# Tuning a helical minibinder against MraZ

The target is the transcriptional regulator MraZ from Bacteroidota: MYQLLGEYPCKIDAKGRLRLPSGLIDQLPSDERDLFVINRGFEGCLNLYPKKVWDEKTVQINKLNEFDLNSRRFKRAFLNGASHLKKDGADRVNLPNGLLEFAGIKGEAVLAAVNDRVEIWSKEQWKSQMEIDPAEFAKLAQATLGNAGKEGSETAPPMT

The starting design is a 70-residue minibinder: SAEERLREAVRQFYEAMAAHGELVRRRRAAGEDSPEVEAEIEESLQKVHRYFNRLMAALDETIEIERLAQ

The predicted pose of the binder on its target:
Amino acid sequence: MYQLLGEYPCKIDAKGRLRLPSGLIDQLPSDERDLFVINRGFEGCLNLYPKKVWDEKTVQINKLNEFDLNSRRFKRAFLNGASHLKKDGADRVNLPNGLLEFAGIKGEAVLAAVNDRVEIWSKEQWKSQMEIDPAEFAKLAQATLGNAGKEGSETAPPMT
Amino acid sequence: SAEERLREAVRQFYEAMAAHGELVRRRRAAGEDSPEVEAEIEESLQKVHRYFNRLMAALDETIEIERLAQ
């Protein structure tokens, strides 16, 4: 399992095609650079997975207990509405118009690598994510640079 | 087990989703749209995102266990 890095401003043409950055593609194994799957994110972004990564996750998702309501809901949300994408010789993928509309993407997007997947945000929503108050930014820097002990205590909400 | 941890992560994620949805419904019904309300809604959504990432990490744990068993 690989860790993808980087944030890449991208443009989407009038036909809904997105050219994937070479800096992102070069991080993938050479036999995993052409096939992808895209689905809806839960924050109004899109999630782009290399096909091999998607397949590994779906094997485990399909093992979830079908009698557990939350597991069925997640399986449905994760799998339904997903679309296969094939990168062409010019490094472009066609994004379905329904997904572009869902994410509010009109001509500019930001691709943000997160572990083994890529989040695709509208430029406007990405600016909103990056315009945080200085106190919040200091907390984020503290958590990423060192002691984030409170994160370990947030594994479960309070229960009665 | 890793499977139990994945199941719990799914449950926690949907609990966070439900809390977020309820917050949004209550604020819209009250007509509240101040910057403080918008910040509260954003914080709730960021919590959903954190639980989604925990869910994905639990899923990846099950994948890694299967890889090691091969």

The site on MraZ combines hydrophobic side chains (Phe42, Ile61, Leu64, Phe74 and Phe78) with polar and charged ones, including Glu43, Glu56, Lys57, Gln60 and Arg73. The binder meets it with two helices. All structures and effects here come from a computer model's assessment of the interface, not from measurement. Each step makes one replacement in the running best, which at first is the starting design.

## Phe52Tyr

In the binder's second helix, Phe52 rests against the target's Phe42 and Phe74. What does adding a hydroxyl with Phe52Tyr do?

The replacement is predicted to improve binding and joins the running best. Tyr52 keeps only the Phe42 contact, and the binder shifts: its Val10 reaches target Phe74 and its His49 reaches Phe42, while hydrogen bonds to target Arg117 and Glu119 disappear. The gain may reflect this resettling more than the hydroxyl itself.

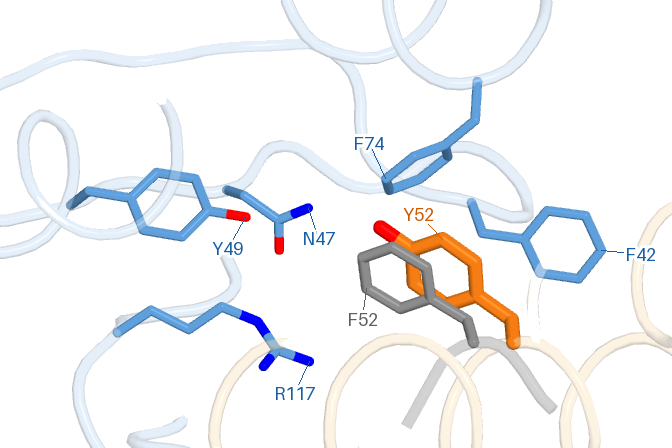
Phe52Tyr, with the old side chain in gray, the new one in orange, and target Phe42, Asn47, Tyr49, Phe74 and Arg117 in blue. Only one of the repeated predictions is pictured each time, with dashes for its possible hydrogen bonds; a bond that most other predictions lack is treated as absent in the text.

## Leu55Arg

Leu55, a turn further along the binder, lies against target Phe74. How does Leu55Arg fare?

The predicted effect is negative, so leucine stays. Arginine still touches Phe74, but probably pays a price for bringing a charge into a hydrophobic patch.

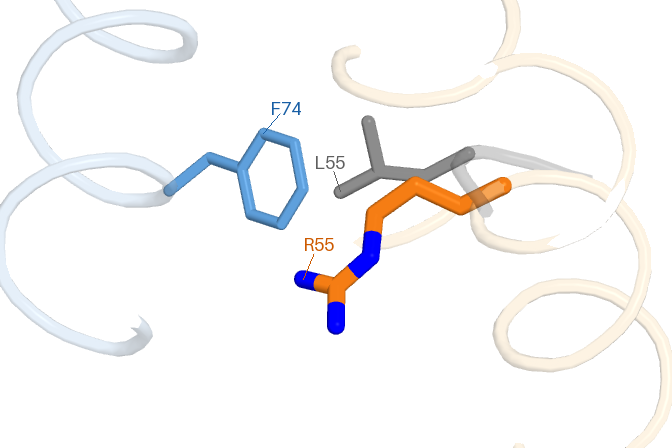
Leu55Arg beside target Phe74.

## Asp60Asn

The binder's Asp60 forms a salt bridge with target Lys57 but also sits near the negative Asp116. What happens when Asp60Asn removes its charge?

Predicted binding is about the same, and aspartate remains. In a shifted pose, asparagine hydrogen-bonds to Lys57 and touches target Met1. Losing an attraction and a repulsion together may even out.

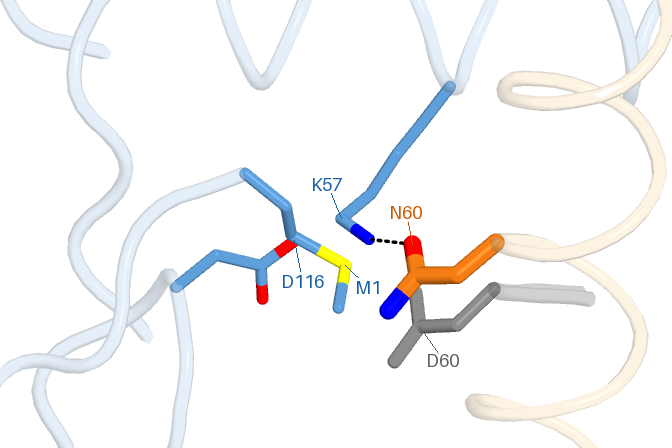
Asp60Asn with target Met1, Lys57 and Asp116.

## Leu45Ala

Leu45, in the binder's second helix, has no consistent target contact in the running best. Does trimming it with Leu45Ala matter?

The predicted effect is neutral, and leucine is retained. Alanine has no partner either, although the pose moves and binder His49 leaves target Phe42. The longer side chain seems to contribute little.

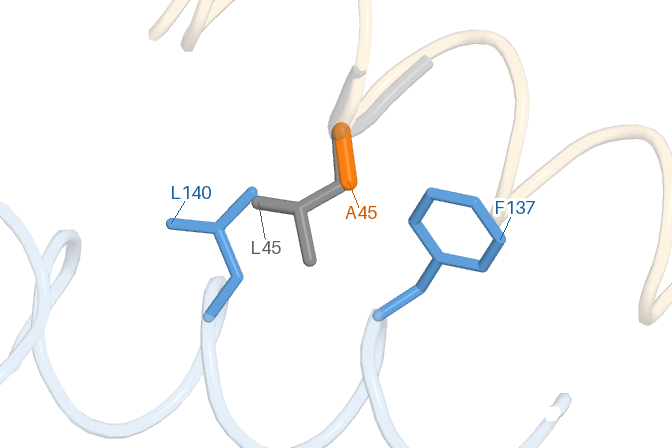
Leu45Ala near target Phe137 and Leu140, with the old binder overlaid on the new pose.

## Ile63Val

Near the end of the second helix, binder Ile63 leans on target Glu56 and Lys57. What comes of removing one carbon with Ile63Val?

The predicted effect is positive, and valine is carried forward. It keeps both contacts and adds target Met1. A more compact branched side chain may simply fit this spot more comfortably.

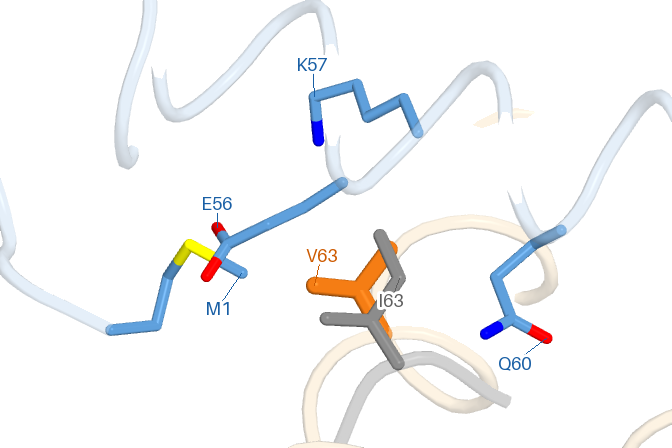
Ile63Val among target Met1, Glu56, Lys57 and Gln60.

## Glu42Arg

Early in the same helix, binder Glu42 has no lasting contact with MraZ. What does reversing its charge with Glu42Arg do?

Predicted binding hardly changes, so glutamate stays. The pose shifts and arginine forms a salt bridge with target Glu136, but such a pair may be worth little if it is surrounded by water.

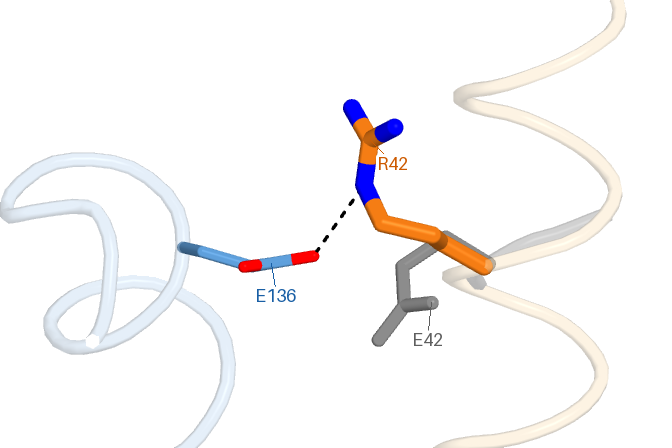
Glu42Arg and target Glu136, with the old binder overlaid on the new pose.

## Thr62Tyr

The binder's Thr62 sits against Gln60 on a target helix. How does the larger, aromatic side chain of Thr62Tyr fare?

It is predicted to impair binding severely and is dropped. The variant cannot be placed reliably on the target, so its contacts are unknown. One plausible explanation is that the ring is too bulky to sit beside Gln60.

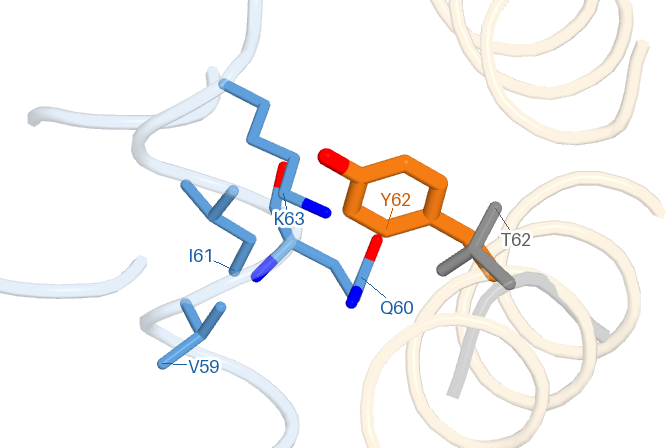
Thr62Tyr overlaid on the earlier pose, with target Val59, Gln60, Ile61 and Lys63.

## Leu55Phe

Binder Leu55 still touches target Phe74. What if Leu55Phe offers that ring an aromatic neighbor?

This replacement is predicted to impair binding, and leucine stays. Phenylalanine contacts target Phe78 instead of Phe74. Elsewhere, binder Val10 loses target Asn70, while binder Asp60 gains a salt bridge with Arg117. Taken with the arginine result, this suggests that leucine's shape matters as well as its hydrophobicity.

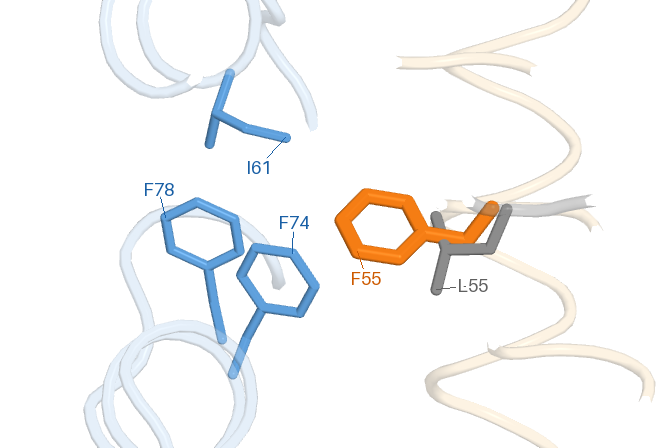
Leu55Phe with target Ile61, Phe74 and Phe78.

## Glu64Lys

Glu64, late in the binder's second helix, only grazes target Met1. Does the opposite charge of Glu64Lys make a difference?

Binding is predicted to stay much the same, and the replacement is not kept. Lysine finds no regular partner, which suggests that the position lies outside the working interface.

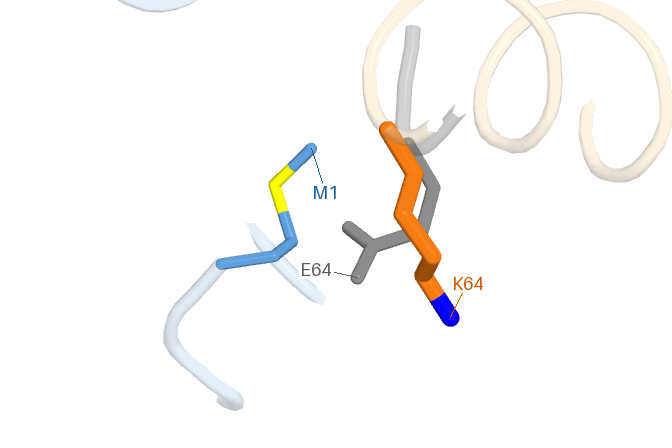
Glu64Lys near target Met1.

## Val63Arg

Binder Val63 touches target Met1, Glu56 and Lys57. What happens when Val63Arg puts a long, positive side chain there?

The predicted effect is strongly negative, so valine remains. No dependable bound arrangement emerges. Arginine could in principle pair with Glu56, but crowding and the positive Lys57 probably count for more, consistent with valine outranking the larger isoleucine.

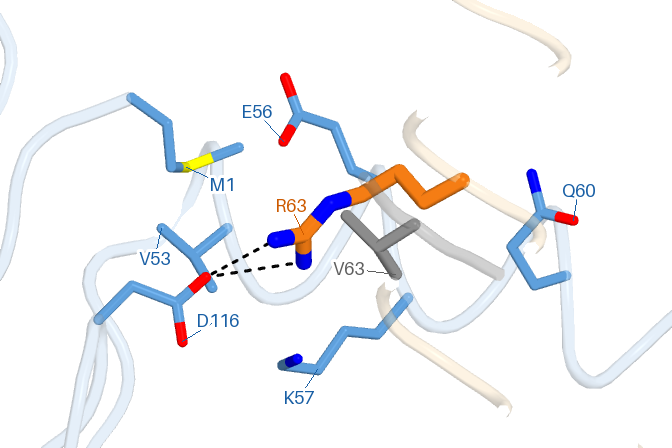
Val63Arg with target Met1, Val53, Glu56, Lys57, Gln60 and Asp116.

## Tyr52Phe

The binder's Tyr52 rests on target Phe42. With Val63 now present, what does removing the hydroxyl through Tyr52Phe do?

The predicted effect is neutral, and tyrosine stays. The pose shifts, but phenylalanine holds the same Phe42 contact. The contacts do not explain why this reversal fails to undo the earlier gain.

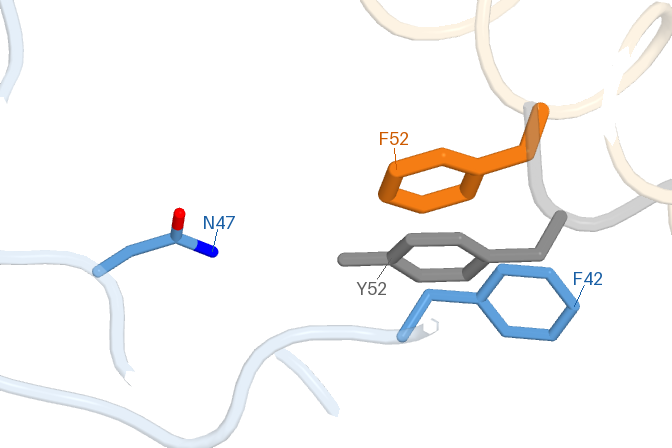
Tyr52Phe beside target Phe42 and Asn47.

## Leu59Ser

Leu59, on the binder's second helix, nestles against target Lys57 and Ile61. How does a small polar residue fare in Leu59Ser?

Serine is predicted to impair binding greatly, and the running best keeps leucine. The modelled complex is too uncertain to read contacts from. Serine likely cannot cover Ile61 and the hydrocarbon stem of Lys57 as leucine does.

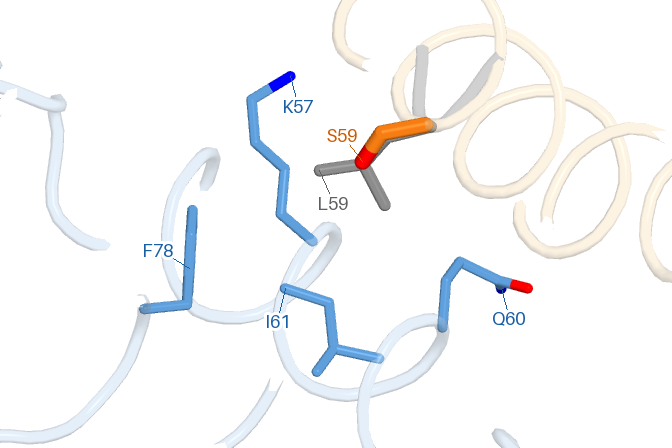
Leu59Ser overlaid on the earlier pose, with target Lys57, Gln60, Ile61 and Phe78.

## Tyr14Leu

On the first helix, binder Tyr14 spans target Asn70, Arg73 and Phe74. What follows when Tyr14Leu exchanges the ring for a branched chain?

The predicted effect is negative, so tyrosine is retained. The binder shifts, and leucine touches only Asn70. The broad ring seems to supply the reach needed for Arg73 and Phe74.

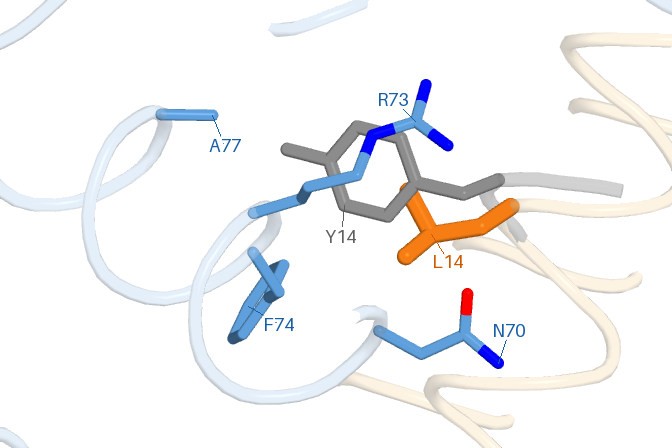
Tyr14Leu with target Asn70, Arg73, Phe74 and Ala77.

## Val10Leu

One turn earlier, binder Val10 contacts target Asn70 and Phe74. What does the extra length of Val10Leu bring?

Predicted binding is essentially unchanged, and valine stays. In an adjusted pose, leucine keeps Phe74 and trades Asn70 for target Leu64, while binder Leu59 also reaches Phe74. The two packing arrangements appear roughly equivalent.

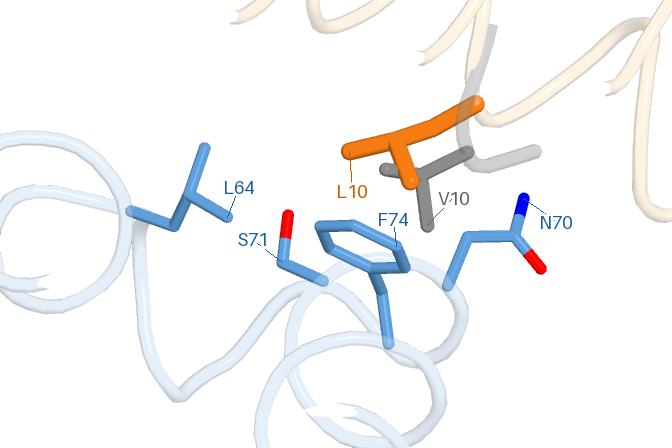
Val10Leu among target Leu64, Asn70, Ser71 and Phe74.

## Ala18Asp

Ala18, on the binder's first helix, makes no persistent contact with the target. What does a negative charge do in Ala18Asp?

The replacement is predicted to improve binding and enters the running best. Aspartate forms a salt bridge with target Arg73. Binder Tyr14 already lies against that arginine and may hold it in place, which could explain why this pair helps where the one made by Glu42Arg does not.

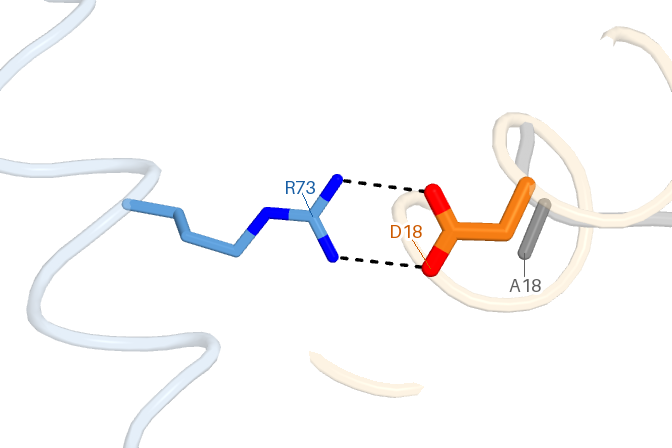
Ala18Asp beside target Arg73.

## Arg7Glu

Near the start of the binder, Arg7 brushes target Leu64, Asp68 and Ser71. Does reversing its charge with Arg7Glu matter?

No real change in binding is predicted, so arginine remains. Glutamate merely skims target Leu64 and Asn65. Both side chains are probably too loosely engaged for their charge to count.

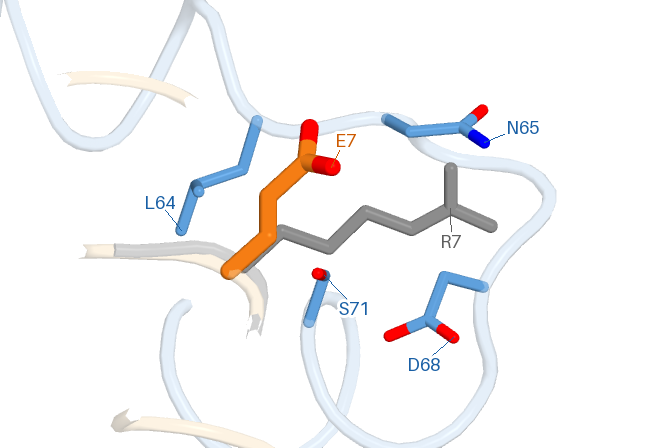
Arg7Glu with target Leu64, Asn65, Asp68 and Ser71.

## Tyr52Phe alongside Asp18

Binder Tyr52 still lies on target Phe42. How does Tyr52Phe fare now that the binder carries Asp18?

The predicted effect is again neutral, and tyrosine is kept. Phenylalanine preserves the Phe42 contact, suggesting that in this setting the ring does the work and the hydroxyl is optional.

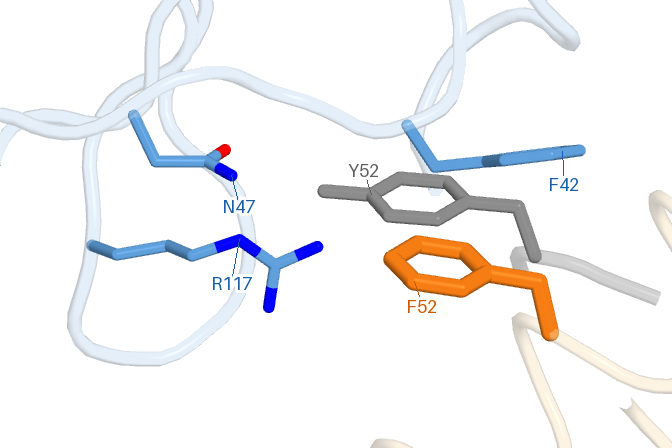
Tyr52Phe with target Phe42, Asn47 and Arg117.

## Phe52Tyr, Ile63Val and Ala18Asp together

The best design overall carries these three replacements, and its predicted binding is far better than that of the start: SAEERLREAVRQFYEAMDAHGELVRRRRAAGEDSPEVEAEIEESLQKVHRYYNRLMAALDETVEIERLAQ

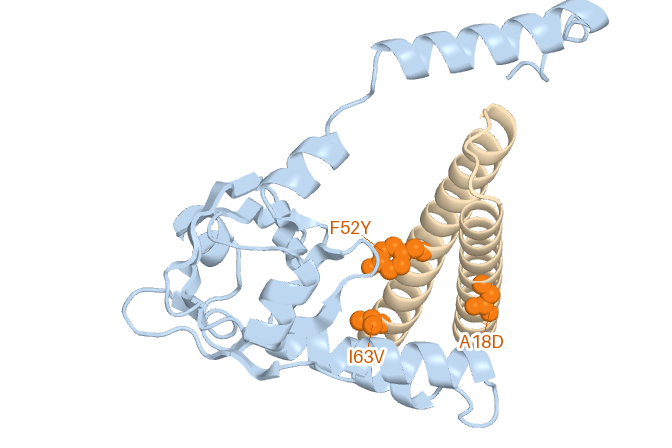
The whole final complex, with the target in pale blue, the binder in pale orange and the side chains that differ from the start as orange spheres.

## What MraZ wants from a binder

The predictions favor a closely fitted hydrophobic center. Binder position 59 suits leucine, against target Lys57 and Ile61, and so does position 55, against Phe74. Position 14 prefers tyrosine to leucine for spanning target Asn70, Arg73 and Phe74. At position 52, either tyrosine or phenylalanine serves against target Phe42 in the later designs, and position 10 accepts valine or leucine.

Around that center, the predictions favor compact side chains at binder positions 62 and 63, namely threonine and valine, and an aspartate at 18 to pair with target Arg73. Charge changes at binder positions 7, 42, 60 and 64 make little predicted difference, even when a new salt bridge appears.

The replacements to avoid most, by these predictions, are bulky ones at binder positions 62 and 63 and a small polar one at 59. Arginine or phenylalanine at 55 and loss of the ring at 14 carry smaller but clear predicted costs.